# Swapping side chains on a minibinder against CdiI-YPIII

The binder covered a sheet face on CdiI-YPIII, an immunity protein from Yersinia pseudotuberculosis serotype O:3, along with a neighboring helix and arginine-bearing loops. This surface offered strand edges for backbone pairing and a mix of polar, charged and nonpolar side chains.

Target sequence: MNDIVKSAWASVKMNTDFICVDTYSGYRSNQLDPLGVQHLSSPDVSDLDLGEMVKDALSHSRFVLPAPRTDIWIHPEVTFDLDLYDSRRTVERYDEWVKKLMVHYGYKTKRALFKDMKSCDICCNHDAITISPTRHEKLEVWGGTGLKGSDNVILSVDSSPTEIGAGLRLALSRCKG

Starting binder, 63 residues: MFMIYGFMFDIKSFKGSEEEFKKKLEKKKKEVEKKAGRKLTYEEFFAAVNKFGDDLIDELENE

Co-folded model of the target and the binder:
């Protein structure tokens, strides 16, 4: 399909101890990008600083497929990275993220880390920055059950860092589960 | 959007509902478990599948 639009992605996770903003990269699906950034701060961070974290994470997002292919139309700006698409390595990177947080904050169990954790997705393209709330559906799973497109926070691509931070806080307030 | 174990799936690009996506993913997991001869965590499942992104979405849409 030639409906694919060049995009950048970030994931935001928040609990009572921290907000973490991570770069995600991909095409139609995304994964944590080891070449991106992981910003970690107090949940009380200012809207300005939170927005700067989001902008920085988005700026490191890569628009990538695993390899060239000729069987379908491919967006002309896409690049290729087979290693990013190795699902075993994605799981390993996620485990490292969990371990880092558990060590840093002193969590003894995954249950303690993930308790009441909210997650938002951020997608930036030429039209808008879209911040999507999620439902915490299982210990380590967030999805869209019970949420609608009208729950998304949609910002201009020219939004200030403060506006982005405020928009993210609004989206976080809409998270369920 | 559906997020699990460092993956983010854009459900808008999937032909079907988020519920259908989850159902097909669980079915795929059970198929892998049958070949493995044991139950797998989702973490073990994603490591064993070793195929993600657009190809997995396309595969699930065609089942």
């Amino acid at each position: 399909m030639n409906d694919i639009v060049k995009s950048a992605w970030a994931s935001v996770k928040m609990n009572t101890d921290f907000i973490c903003v991570d770069t995600y990269s991909g095409y139609r699906s995304n994964q944590l990008d080891p070449l991106g950034v992981q910003h970690l701060s107090s949940p009380d961070v200012s809207d300005l600083d939170l927005g700067e974290m989001v902008k920085d994470a988005l700026s490191h997002s890569r628009f990538v497929l695993p390899a060239p292919r000729t069987d379908i139309w491919i967006h002309p700006e896409v690049t290729f990275d087979l290693d990013l698409y190795d699902s075993r390595r994605t799981v390993e990177r996620y485990d490292e993220w969990v371990k880092k947080l558990m060590v840093h904050y002193g969590y003894k169990t995954k249950r303690a880390l993930f308790k009441d954790m909210k997650s938002c997705d951020i997608c930036c393209n030429h039209d808008a920055i879209t911040i999507s709330p999620t439902r915490h559906e299982k210990l380590e799973v967030w999805g869209g059950t019970g949420l609608k497109g009208s729950d998304n926070v949609i910002l201009s691509v020219d939004s200030s860092p403060t506006e982005i931070g405020a928009g993210l806080r609004l989206a976080l307030s809409r998270c369920k589960g | 959007m559906f997020m699990i174990y460092g993956f983010m799936f854009d459900i808008k690009s999937f032909k079907g509902s988020e519920e259908e996506f989850k159902k097909k993913l669980e079915k795929k997991k059970k198929e892998v478990e049958k070949k493995a001869g044991r139950k797998l965590t989702y973490e073990e499942f994603f490591a064993a599948v070793n195929k993600f992104g657009d190809d997995l979405i396309d595969e699930l849409e065609n089942e």

All structures and outcomes here were predicted by a model, and none was measured. Each design was made from, and compared with, the best one so far, called the working design. Swaps always refer to binder residues.

## Design 1: M3E and E43L

M3, in the binder's first strand, lay against target D121 and paired backbones with target W142. E43, in the second helix, touched target V91 near target D95. Predicted binding stayed about the same. E3 formed a salt bridge with target K13 but sat near the acidic D121, which may have offset the gain. L43 contacted target V91 and Y94.

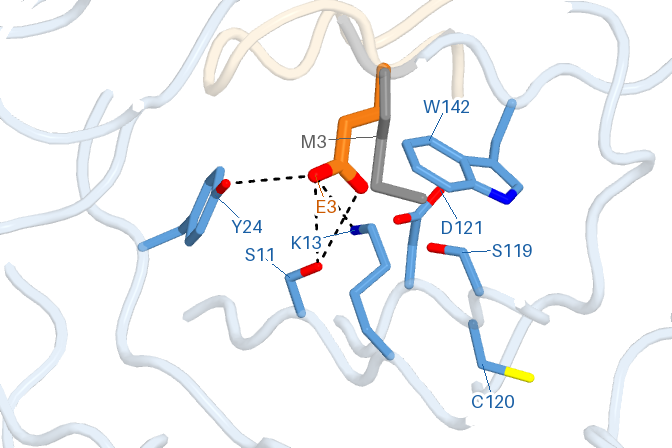
M3E beside target S11, K13, Y24 and D121, with the old side chain gray, the new one orange and target residues blue. These views use one predicted model apiece and draw its polar contacts as dashes; the discussion ignores those that don't recur across predictions.

## Design 2: M3G and G16H

These swaps removed the methionine resting on target D121 and changed a loop glycine with no steady target contact. The result was expected to bind about equally well. G3 kept the backbone bond to target W142 and H16 found no lasting partner, suggesting that the methionine side chain contributed little.

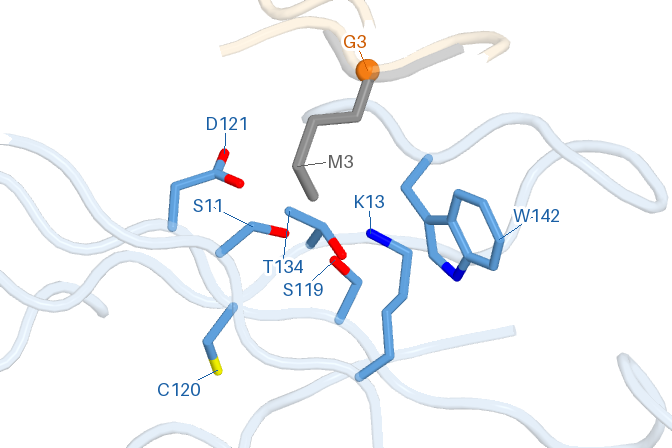
M3G near target K13, D121 and W142.

## Design 3: F2V, E18H and D55W

F2 had covered target V141, first-helix E18 had hydrogen-bonded to the backbone of target G144, and third-helix D55 had paired with target R69. A weaker binder was expected. The model could not place it reliably, so contacts could not explain the loss.

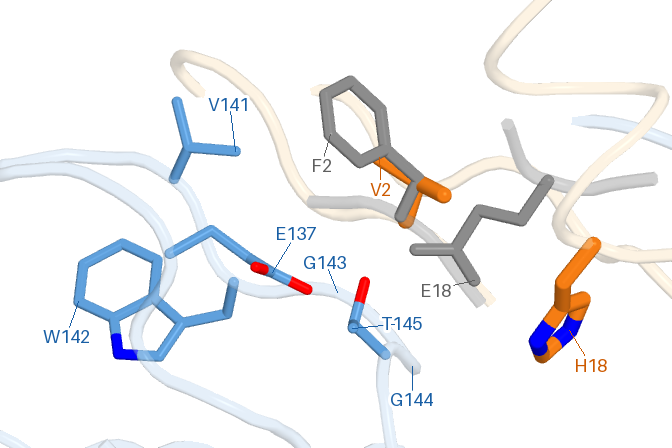
E18H and F2V near target E137, V141 and G144.

## Design 4: M3L, G53Y and D54F

M3 had touched target D121. In the third helix, G53 had made a backbone bond to target S29, and D54 a salt bridge with target R28. This combination was expected to bind more weakly, and its position was uncertain. Two aromatic rings may have fitted that polar spot poorly.

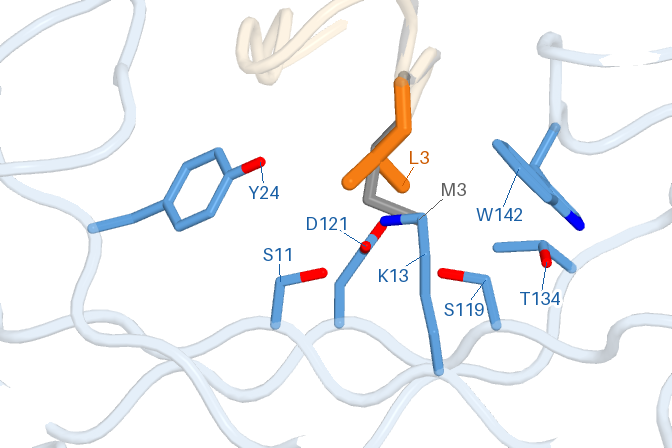
M3L among target K13, Y24, D121 and W142.

## Design 5: K12Q and S13G

In the loop after the second strand, K12 had no steady partner and S13 leaned on target R28. Expected binding hardly moved. G13 only grazed R28, so the serine's contact seemed dispensable.

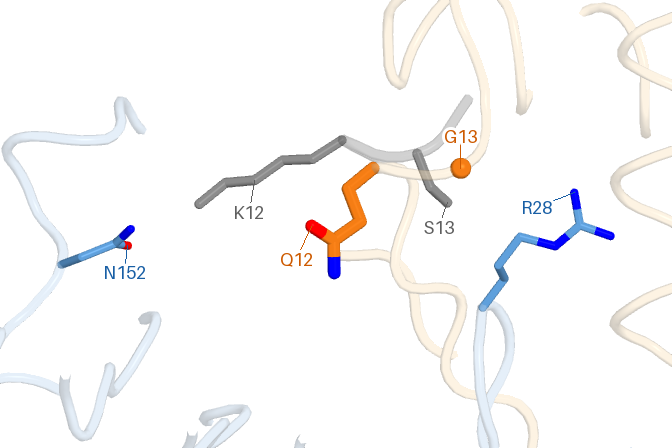
S13G and K12Q with target R28 and N152.

## Design 6: M3K, E18D and F52I

M3 had contacted target D121, E18 target G143 and G144, and F52 target S87. The prediction was for a weaker binder, with no dependable arrangement. Both designs that replaced E18 lost ground, hinting that it mattered, although neither isolated it.

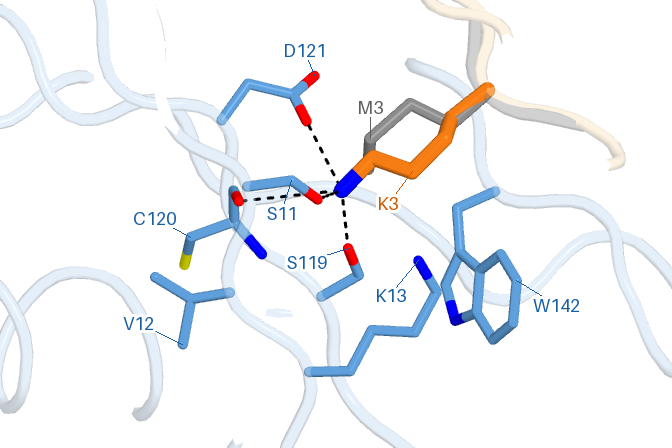
M3K beside target S11, K13 and D121.

## Design 7: M3E, A36L and G53K

M3 had rested on target D121 and G53 had bonded to target S29, while first-helix A36 had no steady contact. This design was expected to be a weaker binder, and it gave no trustworthy complex. Since design 1 tolerated M3E, suspicion fell on the other swaps, especially G53K at the interface.

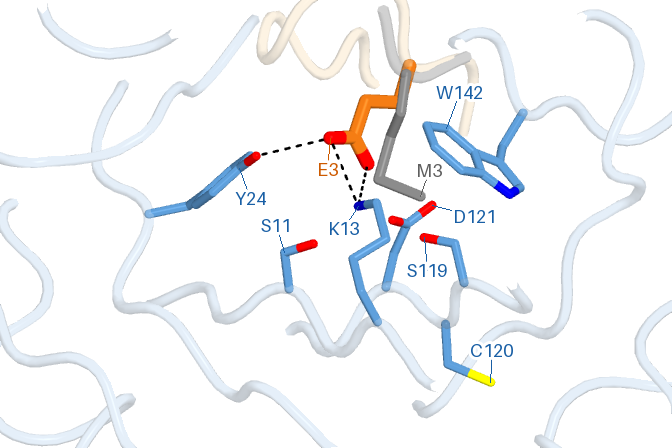
M3E near target K13, Y24 and D121.

## Design 8: M1R and M8V

M1 had touched target D121, and second-strand M8 had stretched across target S11, Y24, N30 and D121. Neither a stronger nor a weaker binder was expected. R1 added a backbone bond to target G144, while the shorter V8 retained only target Y24 and N30. Gains and losses may have balanced.

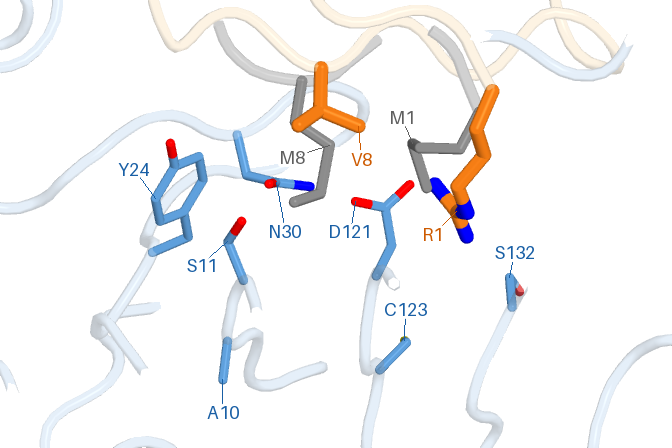
M8V and M1R with target S11, Y24, N30 and D121.

## Design 9: G6N and E19Q

G6, in the turn between the binder's strands, had shared a backbone bond with target L32, and E19 had just brushed target T145. Predicted strength was essentially unchanged. The binder shifted, however, with N6 hydrogen-bonding to target S11, K13 and S119 as F2 and I4 left target V141. It apparently traded one set of contacts for another.

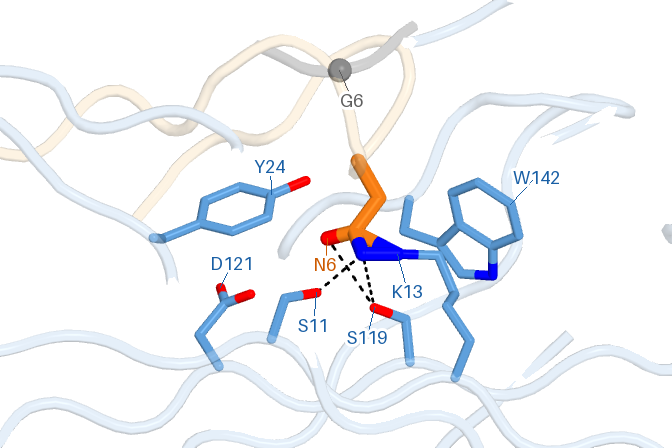
G6N near target S11, K13 and S119, with the old binder laid onto the new pose.

## Design 10: G6M and S13Y

Large side chains replaced the glycine bonded to target L32 and the serine against target R28. A far weaker binder was expected, and no reliable placement emerged. Methionine may have suited the turn less well than glycine or asparagine, which readily adopt unusual backbone angles, but Y13 could also have contributed.

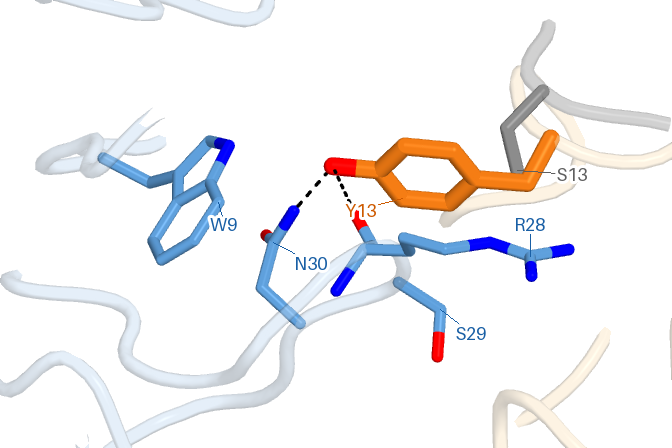
S13Y near target W9, R28 and N30, with the old binder overlaid on the new pose.

## Design 11: I4Y and F7T

I4 had sat on target V141, and F7 on the target helix at S87, T90 and V91. The design was expected to bind about as well as the working design. Its pose moved, with Y4 reaching target S119 and W142, and T7 meeting target K13, Y24, Y94 and W97. The rearrangement may have compensated for the lost packing.

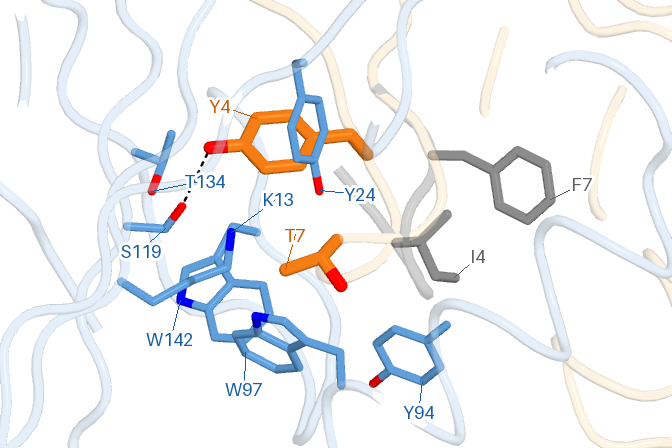
F7T and I4Y near target Y24, Y94 and W142, with the old binder superimposed on the new pose.

## Design 12: F7S, E43W and I57Y

F7 and E43 had both contacted the target helix around V91, and I57 had lain against target R28. Slightly weaker binding was expected. S7 made only glancing contacts, W43 covered target T90, V91 and Y94, and Y57 stayed on target R28. Tryptophan perhaps made up only partly for the missing phenylalanine.

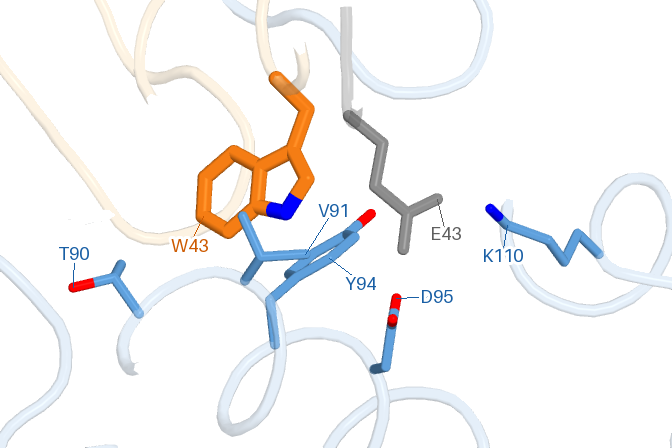
E43W beside target T90, V91, Y94 and D95.

## Design 13: G6M and M8I

G6 had paired backbones with target L32, and M8 with target N30. The pair of swaps was expected to give a weaker binder, whose placement remained unclear. Another branched residue, valine, had been tolerated at position 8, making the turn methionine the likelier cause.

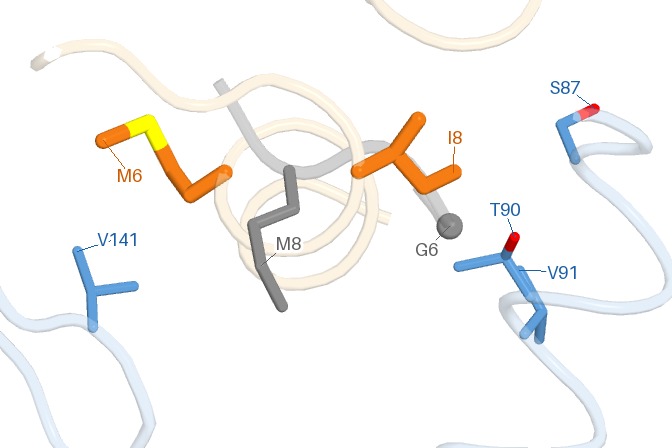
M8I and G6M with target S87, T90, V91 and V141, the old binder laid onto the new pose.

## Design 14: G6H and M8E

Here the swaps replaced the glycine beside target L32 and the methionine reaching target Y24 and D121. Binding was predicted to weaken, with no convincing complex to inspect. A bulky ring in the turn or an acid near D121 could have been responsible.

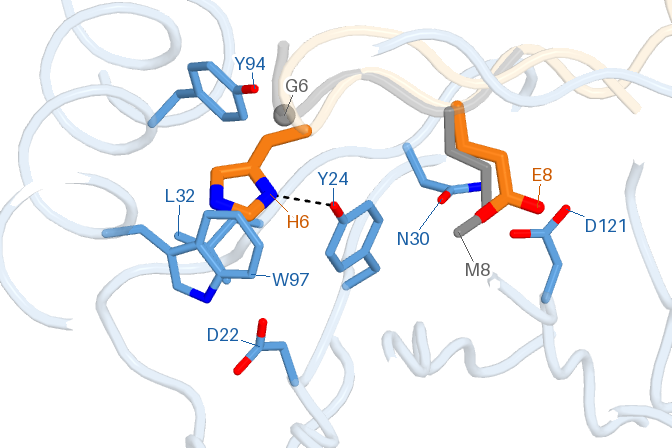
G6H and M8E near target Y24, N30, L32 and D121.

## Design 15: F14Y, V49D and D58E

Loop residue F14 had no steady partner, V49 had skimmed target S87, and third-helix D58 had formed a salt bridge with target R28. This was expected to be a stronger binder, and it became the working design.

E58 paired with target R69, and binder D54 gained a hydrogen bond to target S29 as G53 lost its own. Y14 and D49 touched the target only lightly. Glutamate's longer reach may have suited the arginine-bearing loops, but no swap could be credited alone.

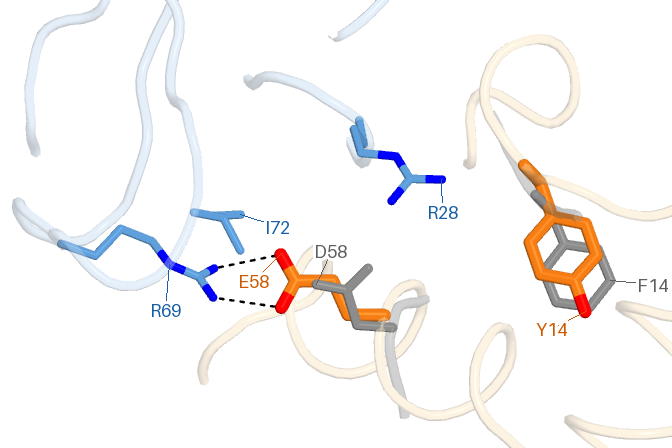
D58E and F14Y with target R28, R69 and I72.

## Design 16: M3E and K51G

M3 now lay against target Y24 and D121, while loop residue K51 had no steady contact. A slightly stronger binder was expected, and both swaps were carried forward. E3 hydrogen-bonded to target S11, Y24 and S119 and paired with target K13, though it still sat near D121. Because M3E brought no gain in design 1, the difference may have come from the accompanying swaps or the changed background.

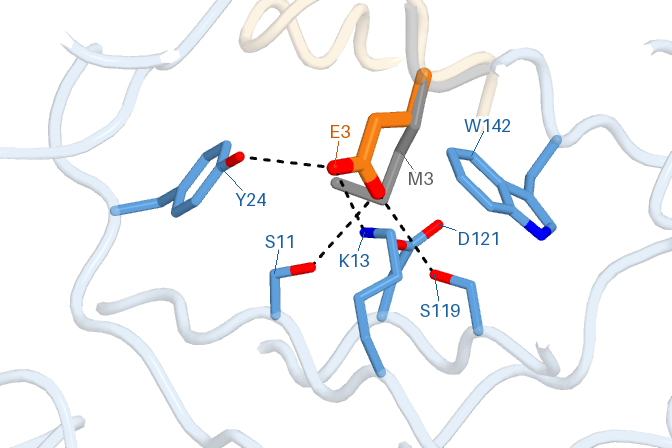
M3E among target S11, K13, Y24, S119 and D121.

## Design 17: E3Q and D10N

Two acids became amides. E3 had been close to both K13 and D121 of the target, and loop residue D10 had shared a backbone bond with target R28. The result was expected to be a stronger binder and took over as the working design.

Q3 hydrogen-bonded to target S11, K13 and D121. N10 kept its backbone pairing, nestled against target W9 and R28, and added bonds to target N30 and the R28 backbone. Binder K12 also paired with target D3. Amides can donate as well as accept hydrogen bonds, which probably suited both sites, though their contributions were not separated.

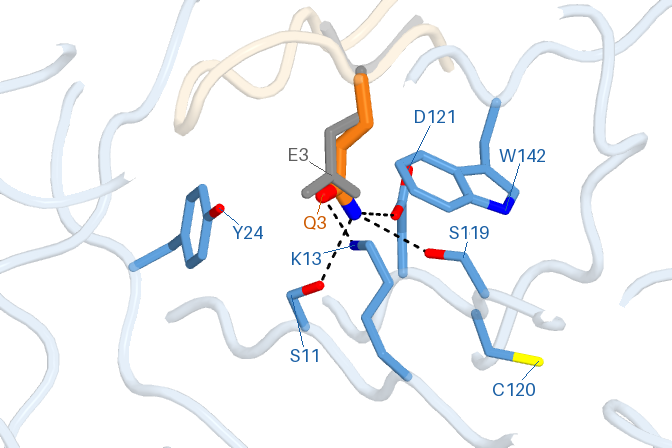
E3Q beside target S11, K13 and D121.

## Design 18: S13N and N50S

S13 had grazed target K148 and G149, and loop residue N50 had bonded to the backbone of target S87. No real change in binding was expected. N13 rested on K148 and S50 reached S87 through its own backbone, apparently an even exchange.

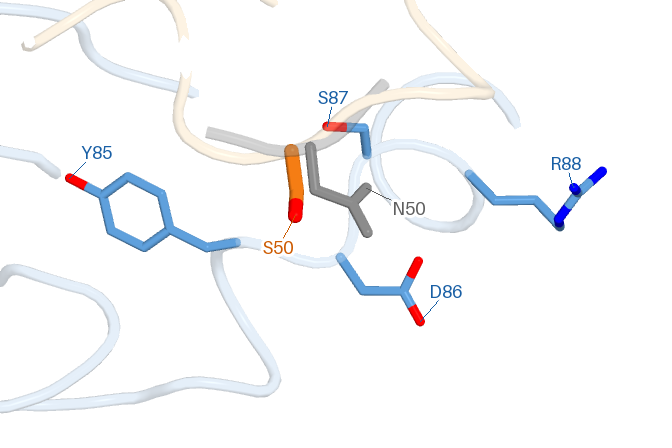
N50S near target Y85, D86, S87 and R88.

## Design 19: Y5G and N10D

Y5, in the turn, had contacted target Y94 and E140, while N10 had engaged target W9, R28 and N30. The prediction was that this would probably be a weaker binder. G5 scarcely reached the target, D10 lost the amide's hydrogen bonds, and binder Q3 lost its bond to target D121. Either swap could explain a decline.

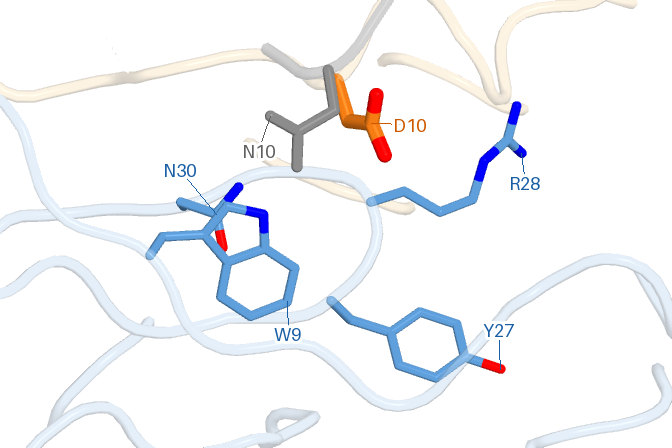
N10D beside target W9, R28 and N30.

## The resulting binder

Design 17 was the best overall, carrying M3Q, D10N, F14Y, V49D, K51G and D58E. It was expected to be a far stronger binder than the start, with moderate confidence in its modelled interface.

Final sequence: MFQIYGFMFNIKSYKGSEEEFKKKLEKKKKEVEKKAGRKLTYEEFFAADNGFGDDLIEELENE

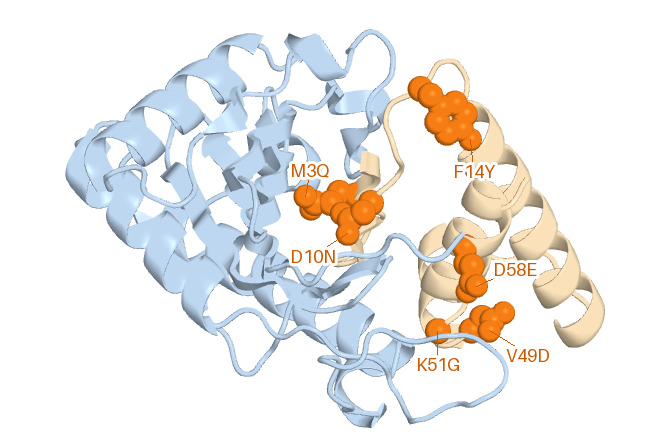
The final complex, with the target pale blue, the binder pale orange and side chains that differ from the start as orange spheres.

## What this target wanted

The predictions favored a pair of binder strands held by backbone bonds from positions 3, 6, 8 and 10 to target W142, L32, N30 and R28, respectively. Nonpolar and aromatic side chains surrounded them, with F2 and I4 on target V141, Y5 and F7 on the target helix, and M8 on the target sheet, where valine was also tolerated.

Amides at binder positions 3 and 10 were favored together, with glutamine bridging target K13 and D121 and asparagine reaching target N30. The third helix carried acids at 54, 55, 58 and 61 toward the target region around R28, S29 and R69.

The warnings all came from combined swaps. With that caveat, the predictions favored avoiding methionine or histidine at binder position 6 and large residues at 53, keeping E18, and retaining the rings at 5 and 7 for this binding pose.